A nanobody on the helical face of a DUF1330 domain-containing protein

The target is a DUF1330 domain-containing protein from Phenylobacterium sp., and the chain shown may be one domain of it. The binder is a nanobody of 126 residues. The structures described here are models, and every judgement about binding rests on computed interface scores, not on experiment.

Target sequence: MMKSFVIALGAMLLTAASAMAQPAPRNYDKESVTLVQEFQIAPGKFNTFMQDYATNQRASFEIGKKVGGILGYGVSQPITRRPGEPNLYLIITFKDLASYDRSFERADQTAIAVYGSLEKAAAAGAKRSEYATLISSRLLQNLKIVN
Starting nanobody: QVQLVESGGGLVQAGGSLRLSCAASGNIQGHPTVGWYRQTPGSQRELVATIEMRLLKKAGNTNYVDSVKGRFTISGDNAKNTVYLQMSSLKPEDTAVYYCNLYQRILYFYGESEYWGQGTQVTVSS

Computed backbone of the complex, before any changes:
């Protein structure tokens, strides 16, 4: 009687401990992926940057929307800013991480479509680099709460 | 900002082996090209080997200068943000300071960023 009770209790404790050790189901899922490019634009060059963005860089993002898995994009200035912080943000949201990764594979085709050649795209990038410095690049996994 | 820290250099006899490591930290974009360059006094830096680091693919393209093909192997570990140069069958001519380089193109901006390590000395005695 007592020996059988201890064996049965031990088995129940092992199964209960295993069930209690399992993690709770997550209340969130992965969704889209957002790239945030943080720039320092040189004094007096903001309009220069915005003109180039409106024509050349935006054309690249629009191709990405059609065929590259970009869901949306935007450009922002910080309203509040500490000294040394970036003064311009490019924000691009991709359908998923794979779409972000494939954008590097498609970059040459996009460059040719927008600039006419890889050499012209590189020249445009070099010119931008004279007045726009990338300070930080962050890749964010967007999360959605699920009930 | 990206920081590169090399390690694994040293003194080795001809025919020996060394493994160089380059640990990267900071704001690394998805497909950087990481490489090793070497320099002797009075010369320009010479490319040794490169590897394309890929976020979602195991294999990246590698490239080697002819003088090290079959002796040196470049490889990467994405989980550690680290690139390795396995050097075998070392020759006195391989004596140099070895520098790690990280190159990345900014997606859709087409500008470039390039970072260098401080270098690690490799000395191959006869």
């Amino acid at each position: 009687m007592m020996k059988s009770f201890v064996i049965a209790l031990g088995a129940m404790l092992l199964t209960a401990a295993s069930a209690m050790a399992q993690p709770a189901p997550r209340n969130y899922d992965k969704e889209s992926v957002t790239l945030v490019q943080e720039f320092q634009i040189a004094p007096g060059k903001f309009n220069t940057f915005m003109q180039d963005y409106a024509t050349n860089q935006r054309a690249s993002f629009e191709i990405g929307k059609k065929v590259g898995g970009i869901l949306g994009y935007g450009v922002s200035q910080p309203i509040t800013r500490r000294p040394g912080e970036p003064n311009l943000y490019l924000i691009i949201t991709f359908k998923d991480l794979a779409s972000y990764d494939r954008s590097f594979e498609r970059a040459d085709q996009t460059a040719i479509a927008v600039y006419g050649s890889l050499e012209k795209a590189a020249a445009a990038g070099a010119k931008r680099s004279e007045y726009a410095t990338l300070i930080s690049s962050r890749l964010l996994q967007n999360l959605k709460i699920v009930n | 900002q990206v920081q590169l820290v090399e390690s694994g250099g040293g003194l080795v006899q001809a025919g020996g082996s060394l493994r160089l490591s380059c640990a990267a930290s900071g704001n690394i974009q998805g497909h950087p090209t990481v490489g090793w360059y070497r320099q002797t006094p009075g010369s320009q830096r010479e490319l040794v080997a490169t590897i394309e680091m890929r976020l979602l693919k195991k294999a990246g393209n590698t490239n080697y200068v002819d003088s090290v093909k079959g002796r040196f192997t470049i490889s990467g570990d994405n989980a550690k943000n680290t690139v390795y140069l396995q050097m075998s069958s070392l020759k006195p001519e391989d004596t140099a300071v070895y520098y790690c380089n990280l190159y990345q193109r900014i997606l859709y901006f087409y500008g470039e960023s390039e970072y260098w390590g401080q270098g690690t000395q490799v000395t191959v005695s006869s």

The site on the target joins helical residues, among them S60, F61, L97, Y100, D101, F104, E105, A107, A111 and Y115, to strand residues such as Q37, F39, A132 and L134. It is largely nonpolar and aromatic, with an acidic patch at D101 and E105.

In the starting model, CDR3 of the nanobody covered most of this surface. Binder I106 packed against target L134, L107 against Y100, S103 and F104, Y108 against S60, F61 and T110, and F109 against F39, R128 and A132. Binder Y110 lay against A107, A111, Y115 and A121 and hydrogen-bonded to the backbones of A107 and A111. In CDR1, H31 hydrogen-bonded to D101. In CDR2, R54 formed a salt bridge with E105, while L55 and L56 packed around L97. This was the first running best.

The first design carried two CDR3 replacements, I106->L and F109->Y. It is predicted to destabilize the complex, so the starting nanobody remained the running best. L106 still packed on target L134. Y109 kept its backbone hydrogen bond to R128 but lost the packing on F39, R128 and A132 that F109 had supplied. Nearby, Y110 lost its hydrogen bonds to the target backbone and its packing on A107. Those losses probably contributed, though the two replacements cannot be separated.

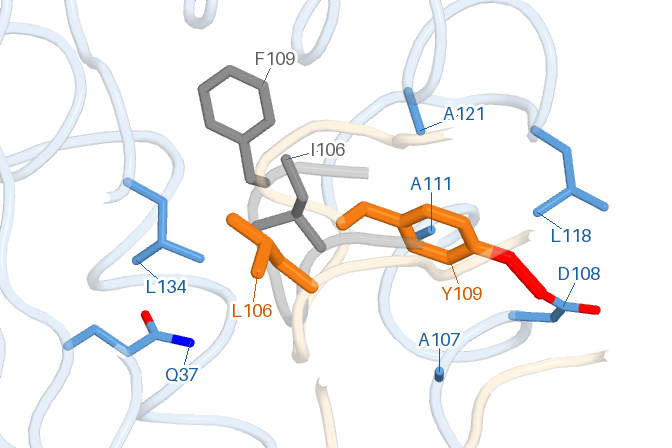
Replacements I106->L and F109->Y, with old side chains in gray, new ones in orange and target residues, including A107, A111 and L134, in blue. The close-ups each come from a single predicted structure, whose polar contacts are dashed; only those that persist from model to model count as bonds in the text.

The next design made one replacement at the same CDR3 position, F109->I. Predicted binding is reduced, and the running best was unchanged. I109 still packed on target F39 and kept the backbone hydrogen bond to R128, but contact with A132 and the side chain of R128 was gone. Binder Y108 exchanged T110 for F94, and Y110 again lost A107. Isoleucine is smaller than phenylalanine and not aromatic, so reduced contact, both here and at Y110, is a plausible cause.

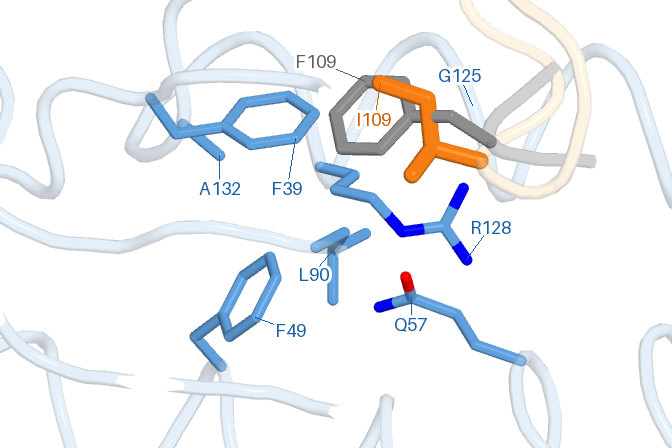
Replacement F109->I beside target residues F39, Q57, R128 and A132.

Three replacements then came together: I28->V in CDR1, L56->F in CDR2 and G111->Q in CDR3. Predicted binding is improved, and this design became the running best. Neither I28 nor V28 held a lasting contact with the target. F56 packed on L97, Y100 and L139, where L56 had touched L97, A98 and D101. Q111 packed on G125 and S129, which G111 had hardly reached. Binder K57 also gained a salt bridge with D101. The larger side chains at 56 and 111 may have helped, but no single replacement can be credited.

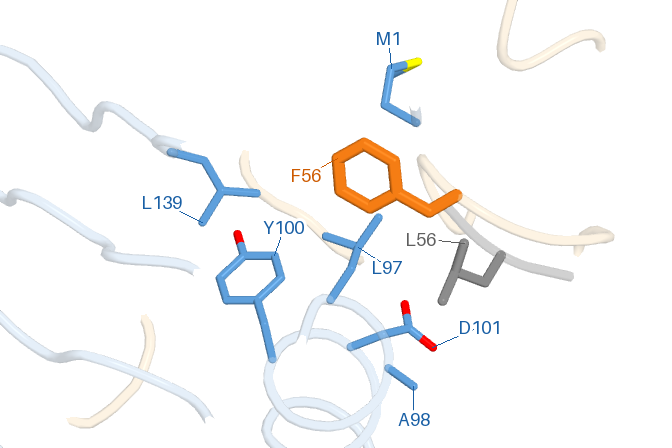
Replacement L56->F beside target residues L97, A98, Y100, D101 and L139.

The following design changed three neighbours in CDR3: L107->E, F109->Y and Y110->N. It is predicted to destabilize the complex strongly, and the running best stayed in place. The model gave no reliable placement for the new side chains, so their contacts cannot explain the result. A likely factor is polarity: a charged glutamate and a small, polar asparagine replaced a nonpolar and an aromatic side chain that had faced Y100, F104, A107 and Y115.

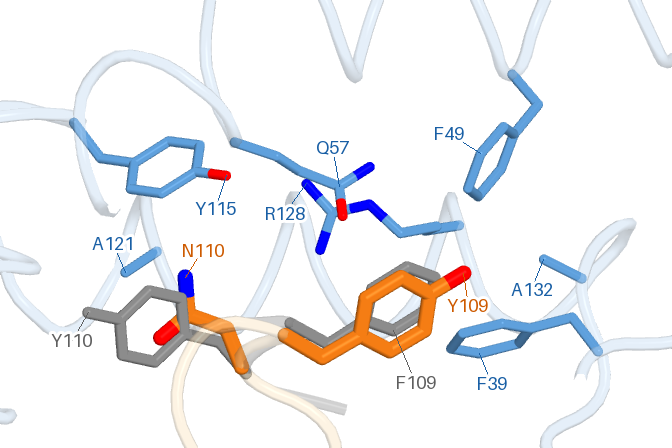
Replacements F109->Y and Y110->N, with target residues F39, Q57, Y115, A121 and R128.

Another design combined G30->L in CDR1 with I106->L and F109->Y in CDR3. Predicted binding is reduced relative to the running best, which was kept. G30 had made only slight contact with the target, whereas L30 packed on Y100. L106 held L134 as before. Y109 packed on Q57 and L90 and kept its backbone hydrogen bond to R128, but no longer touched F39 or F49. Binder F56 left Y100 and L139 for A98 and D101. The contacts gained and lost do not single out a cause.

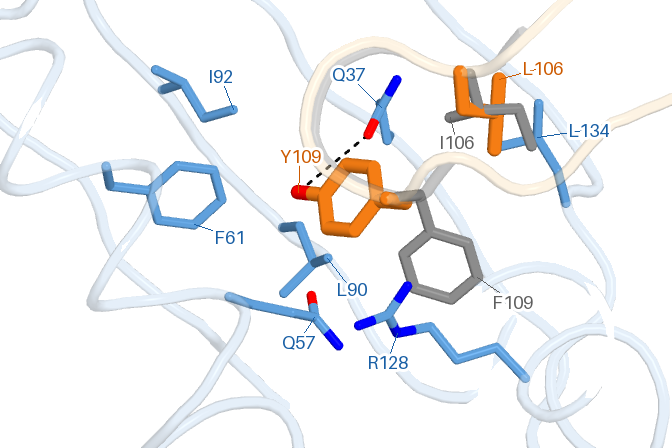
Replacements I106->L and F109->Y, with target residues Q37, Q57, L90, R128 and L134.

The next design paired G30->T in CDR1 with F109->S in CDR3. It is predicted to stabilize the complex and became the running best. T30 both packed on target Y100 and hydrogen-bonded to it. S109 gave up all of F109's packing on F39, F49, Q57 and R128, keeping only the backbone hydrogen bond to R128. Elsewhere, N27 gained a hydrogen bond to the backbone of L134, and L55 gained packing on L97 and Y100. The polar contact at Y100 may have offset the packing lost at 109, but the pair was not tested apart.

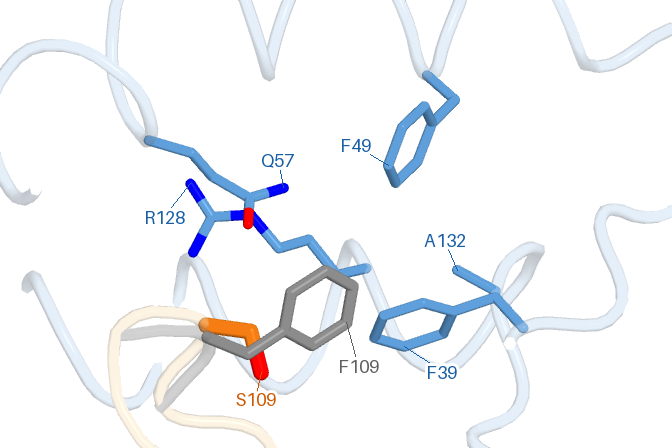
Replacement F109->S beside target residues F39, F49, Q57, R128 and A132.

A single CDR2 replacement followed, E52->K. Predicted binding is improved, and the design became the running best. Neither E52 nor K52 settled against any target residue. Binder R54 gained a salt bridge with D101 and N27 a hydrogen bond to the backbone of I135, while L55 lost L97 and F56 lost A98. Since the nearby target surface carries acidic D101 and E105, exchanging a negative charge for a positive one may have helped without direct contact.

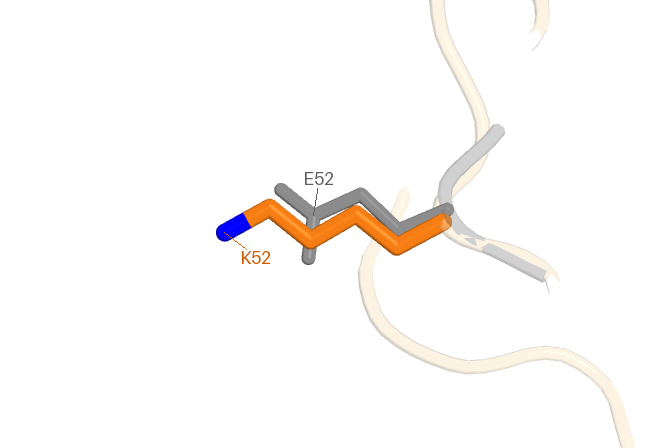
Replacement E52->K, with no target residue close enough to be drawn.

Two replacements were then made in separate loops, H31->M in CDR1 and Y110->Q in CDR3. Predicted binding is greatly reduced, and the running best did not change. M31 still packed on target F104 but lost the hydrogen bond H31 had made to D101. Q110 still touched Y115 and A121 but lost its packing on A107 and A111 and its hydrogen bonds to their backbones. The loss of polar contacts at both positions, and of an aromatic ring at 110, fits the result, though the shares are unknown.

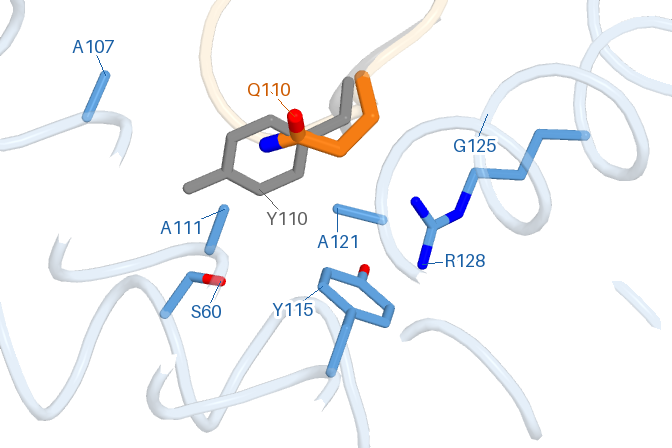
Replacement Y110->Q beside target residues A107, A111, Y115 and A121.

The next design carried L107->Y in CDR3. It is predicted to destabilize the complex, and the running best stood. On paper, Y107 did more than L107: it kept S103, F104 and the backbone hydrogen bond to Q37, added packing on L35 and F94, and hydrogen-bonded to S103. The one recorded loss was Y110's packing on A107. The contacts do not readily explain the outcome, though the bulk of tyrosine may have carried a cost.

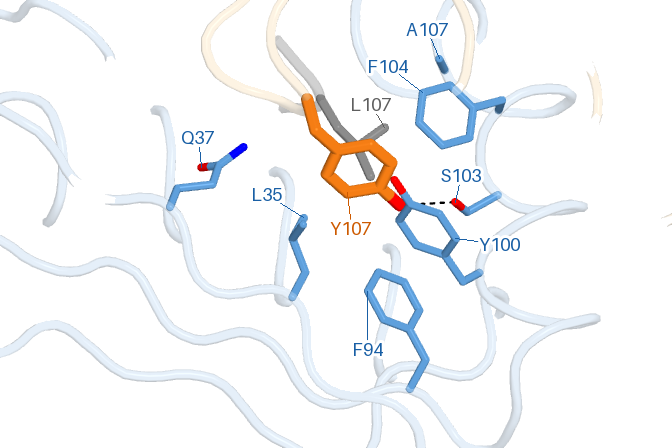
Replacement L107->Y beside target residues L35, Q37, F94, S103 and F104.

Replacement Q111->Y, near the end of CDR3, was tried next. Predicted binding is reduced, and the running best was retained. Q111 had packed on G125 and R128 and hydrogen-bonded to S129 and to the backbone of A132. Y111 packed on G125 and S129 but made neither hydrogen bond. Binder Y110 also lost its hydrogen bond to the backbone of A107. The missing polar contacts are a reasonable explanation.

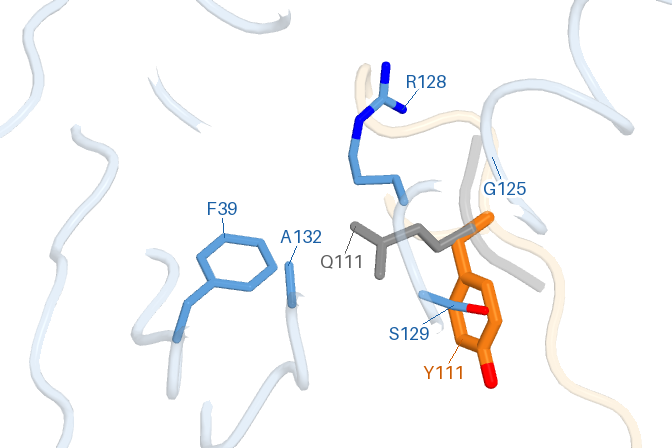
Replacement Q111->Y beside target residues G125, R128, S129 and A132.

In CDR2, the replacement was F56->Y. Predicted binding is essentially unchanged, and the running best was kept. Y56 still packed on L97 and D101, exchanged Y100 for A98 and gained a backbone hydrogen bond to D101. Both side chains are aromatic and similar in size, which probably accounts for the small effect.

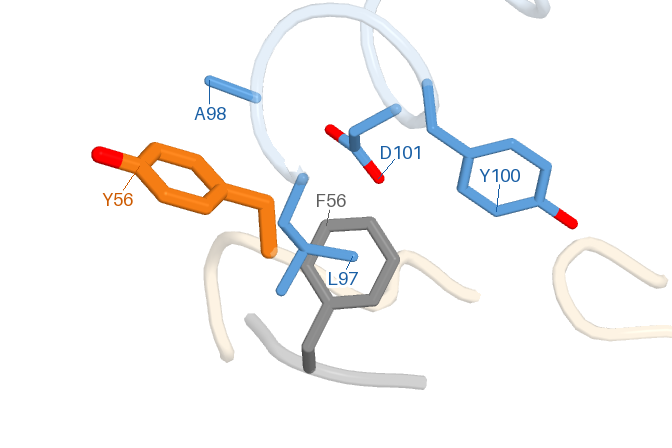
Replacement F56->Y beside target residues L97, A98, Y100 and D101.

The next design had R54->S, also in CDR2. It is predicted to stabilize the complex and became the running best. R54 had formed salt bridges with D101 and E105; S54 only grazed D101. Its neighbours gained, however: L55 packed on L97 and made a backbone hydrogen bond to D101, and F56 packed on A98. These nonpolar contacts may have outweighed the lost salt bridges, though the contacts alone do not prove it.

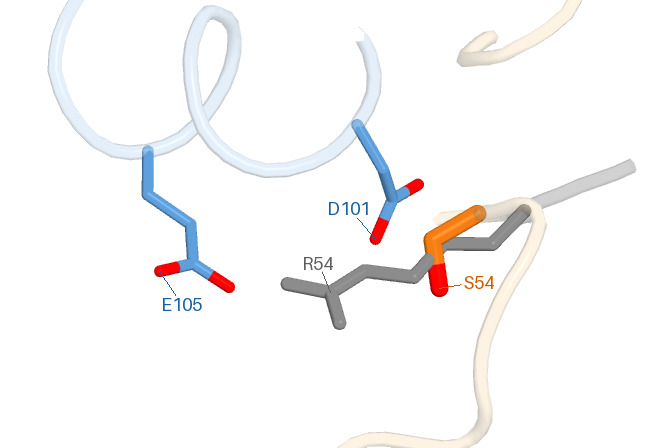
Replacement R54->S beside target residues D101 and E105.

At the tip of the CDR3 contact, the replacement was Y110->W. Predicted binding is about the same, and the running best was not replaced. W110 kept the packing on A107, A111, Y115 and A121 and added T110, but lost both hydrogen bonds to the target backbone. Tryptophan's larger aromatic surface may have balanced that loss.

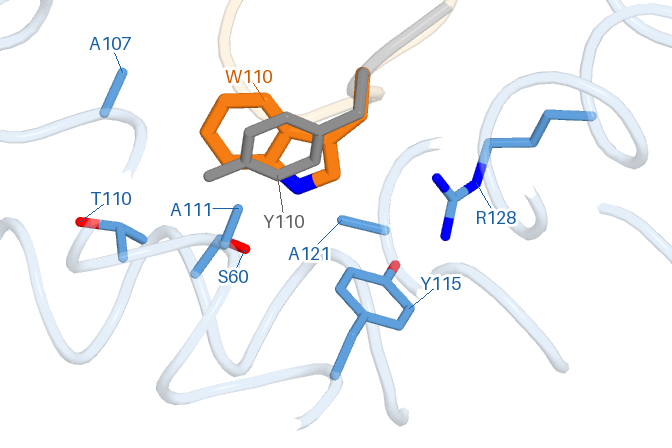
Replacement Y110->W beside target residues A107, T110, A111, Y115 and A121.

Three adjacent CDR3 replacements were then combined: L107->E, Y108->G and S109->T. Predicted binding is reduced, and the running best remained. E107 kept the backbone hydrogen bond to Q37 but exchanged S103 and F104 for L35. G108, with no side chain to offer, lost Y108's packing on S60, F61 and T110. T109 gained packing on F39 and R128. Binder Y110 lost its hydrogen bonds and A107. The overall loss of contact fits the result, but no one replacement can be blamed.

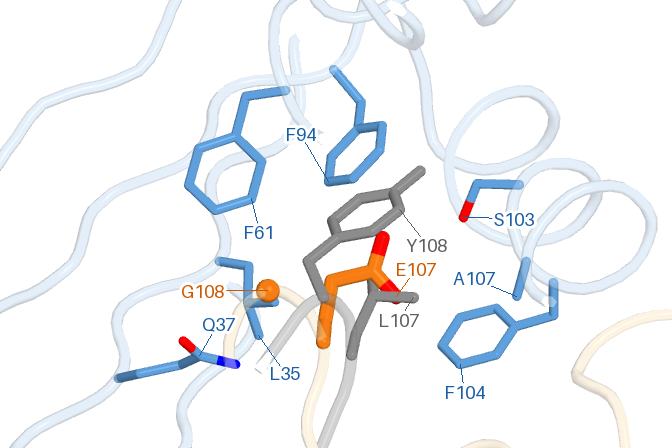
Replacements L107->E and Y108->G, with target residues L35, Q37, F61, S103 and F104.

In CDR1, the replacement was T30->P. Predicted binding is greatly reduced, and the running best held. P30 still packed on target Y100, but T30's hydrogen bond to it was lost, as expected for a side chain without a hydroxyl. Binder K58 also lost its salt bridge with D101, and L55 its packing on L97.

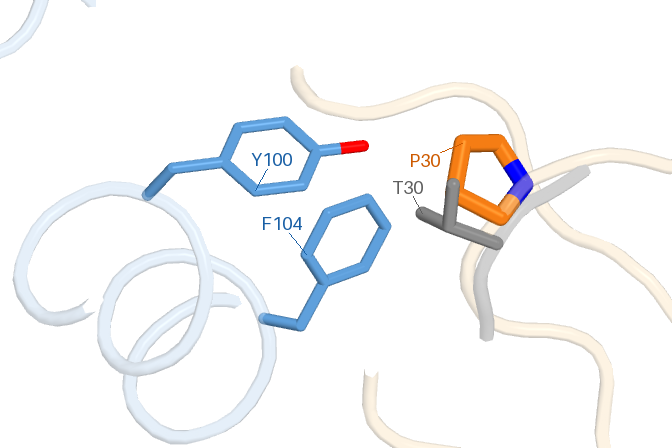
Replacement T30->P beside target residues Y100 and F104.

Replacement Q111->Y was made again, now alongside S54. Predicted binding is greatly reduced, and the running best was kept. Y111 again packed on G125 and S129 without Q111's hydrogen bonds to S129 and the backbone of A132. Y110 lost A107 and Y108 lost T110. As before, the lost polar contacts are the likeliest reason.

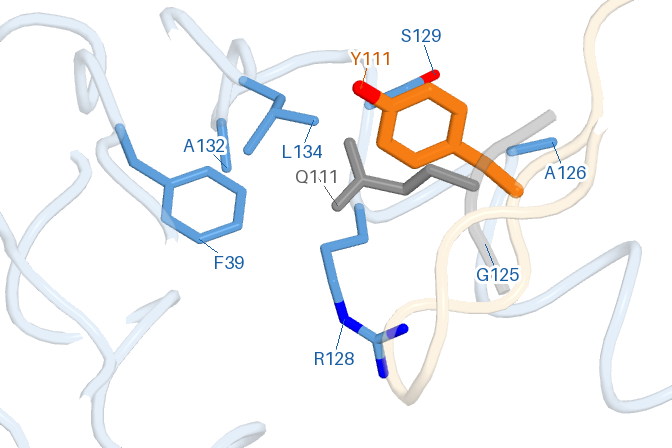
Replacement Q111->Y in the S54 background, with target residues G125, R128, S129 and A132.

The same position then received Q111->H. It is predicted to destabilize the complex strongly, leaving the running best in place. H111 packed on R128 and S129 and kept the hydrogen bond to the backbone of A132, but lost the one to S129 and the packing on G125. Y110 again lost A107. Keeping only part of glutamine's polar contact was apparently not enough.

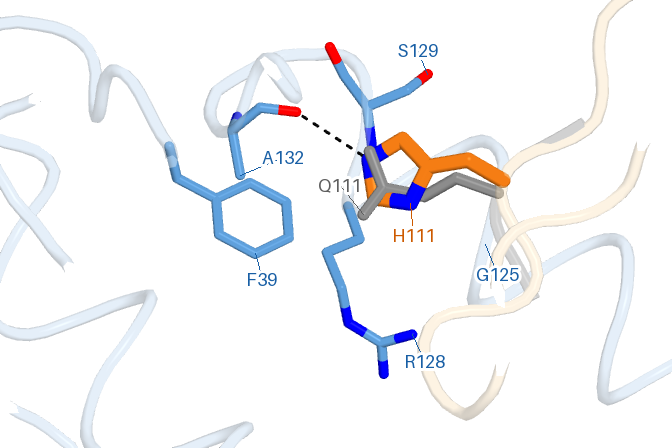
Replacement Q111->H beside target residues G125, R128, S129 and A132.

The overall best was therefore the design that introduced R54->S. It differs from the starting nanobody by I28->V, G30->T, E52->K, R54->S, L56->F, F109->S and G111->Q, and its predicted binding is far better.

Final nanobody: QVQLVESGGGLVQAGGSLRLSCAASGNVQTHPTVGWYRQTPGSQRELVATIKMSLFKKAGNTNYVDSVKGRFTISGDNAKNTVYLQMSSLKPEDTAVYYCNLYQRILYSYQESEYWGQGTQVTVSS

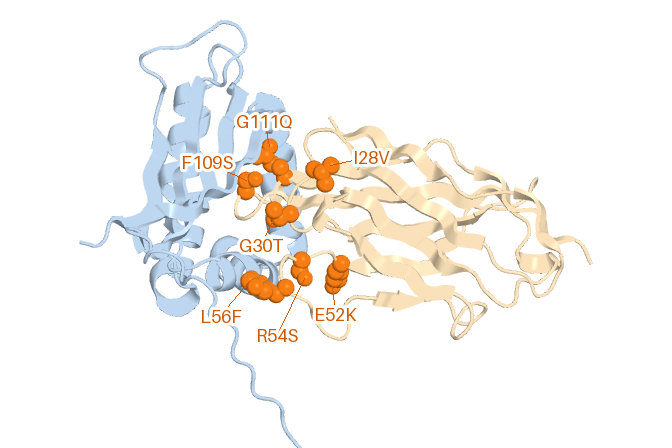
The whole final complex, with the target in pale blue, the nanobody in pale orange and the side chains that differ from the start as orange spheres.

What the predictions favor is a CDR3 that fills the nonpolar surface while keeping a few precise polar contacts. Position 110 wants a large aromatic: tyrosine and tryptophan were equivalent, while asparagine and glutamine appeared only in much weaker designs that carried other changes. Position 107 favors leucine over tyrosine, and glutamate fared poorly in combinations. Position 111 favors glutamine, which reaches S129 and the backbone of A132; tyrosine and histidine were both worse. Y108 is best kept, though its loss was tested only alongside others.

Around target Y100 and D101, position 30 favors threonine over proline, and position 56 accepts phenylalanine or tyrosine. H31 supplies a hydrogen bond to D101 worth preserving. Lysine is favored over glutamate at 52, and serine over arginine at 54, so a salt bridge is not always worth keeping; in the final model, K58 still pairs with D101 and E105. Position 109 is unsettled: isoleucine was worse than phenylalanine, yet serine succeeded alongside T30. The things to avoid are acidic side chains facing the nonpolar surface, small or nonaromatic ones at 110, and changes at 111 that give up its hydrogen bonds.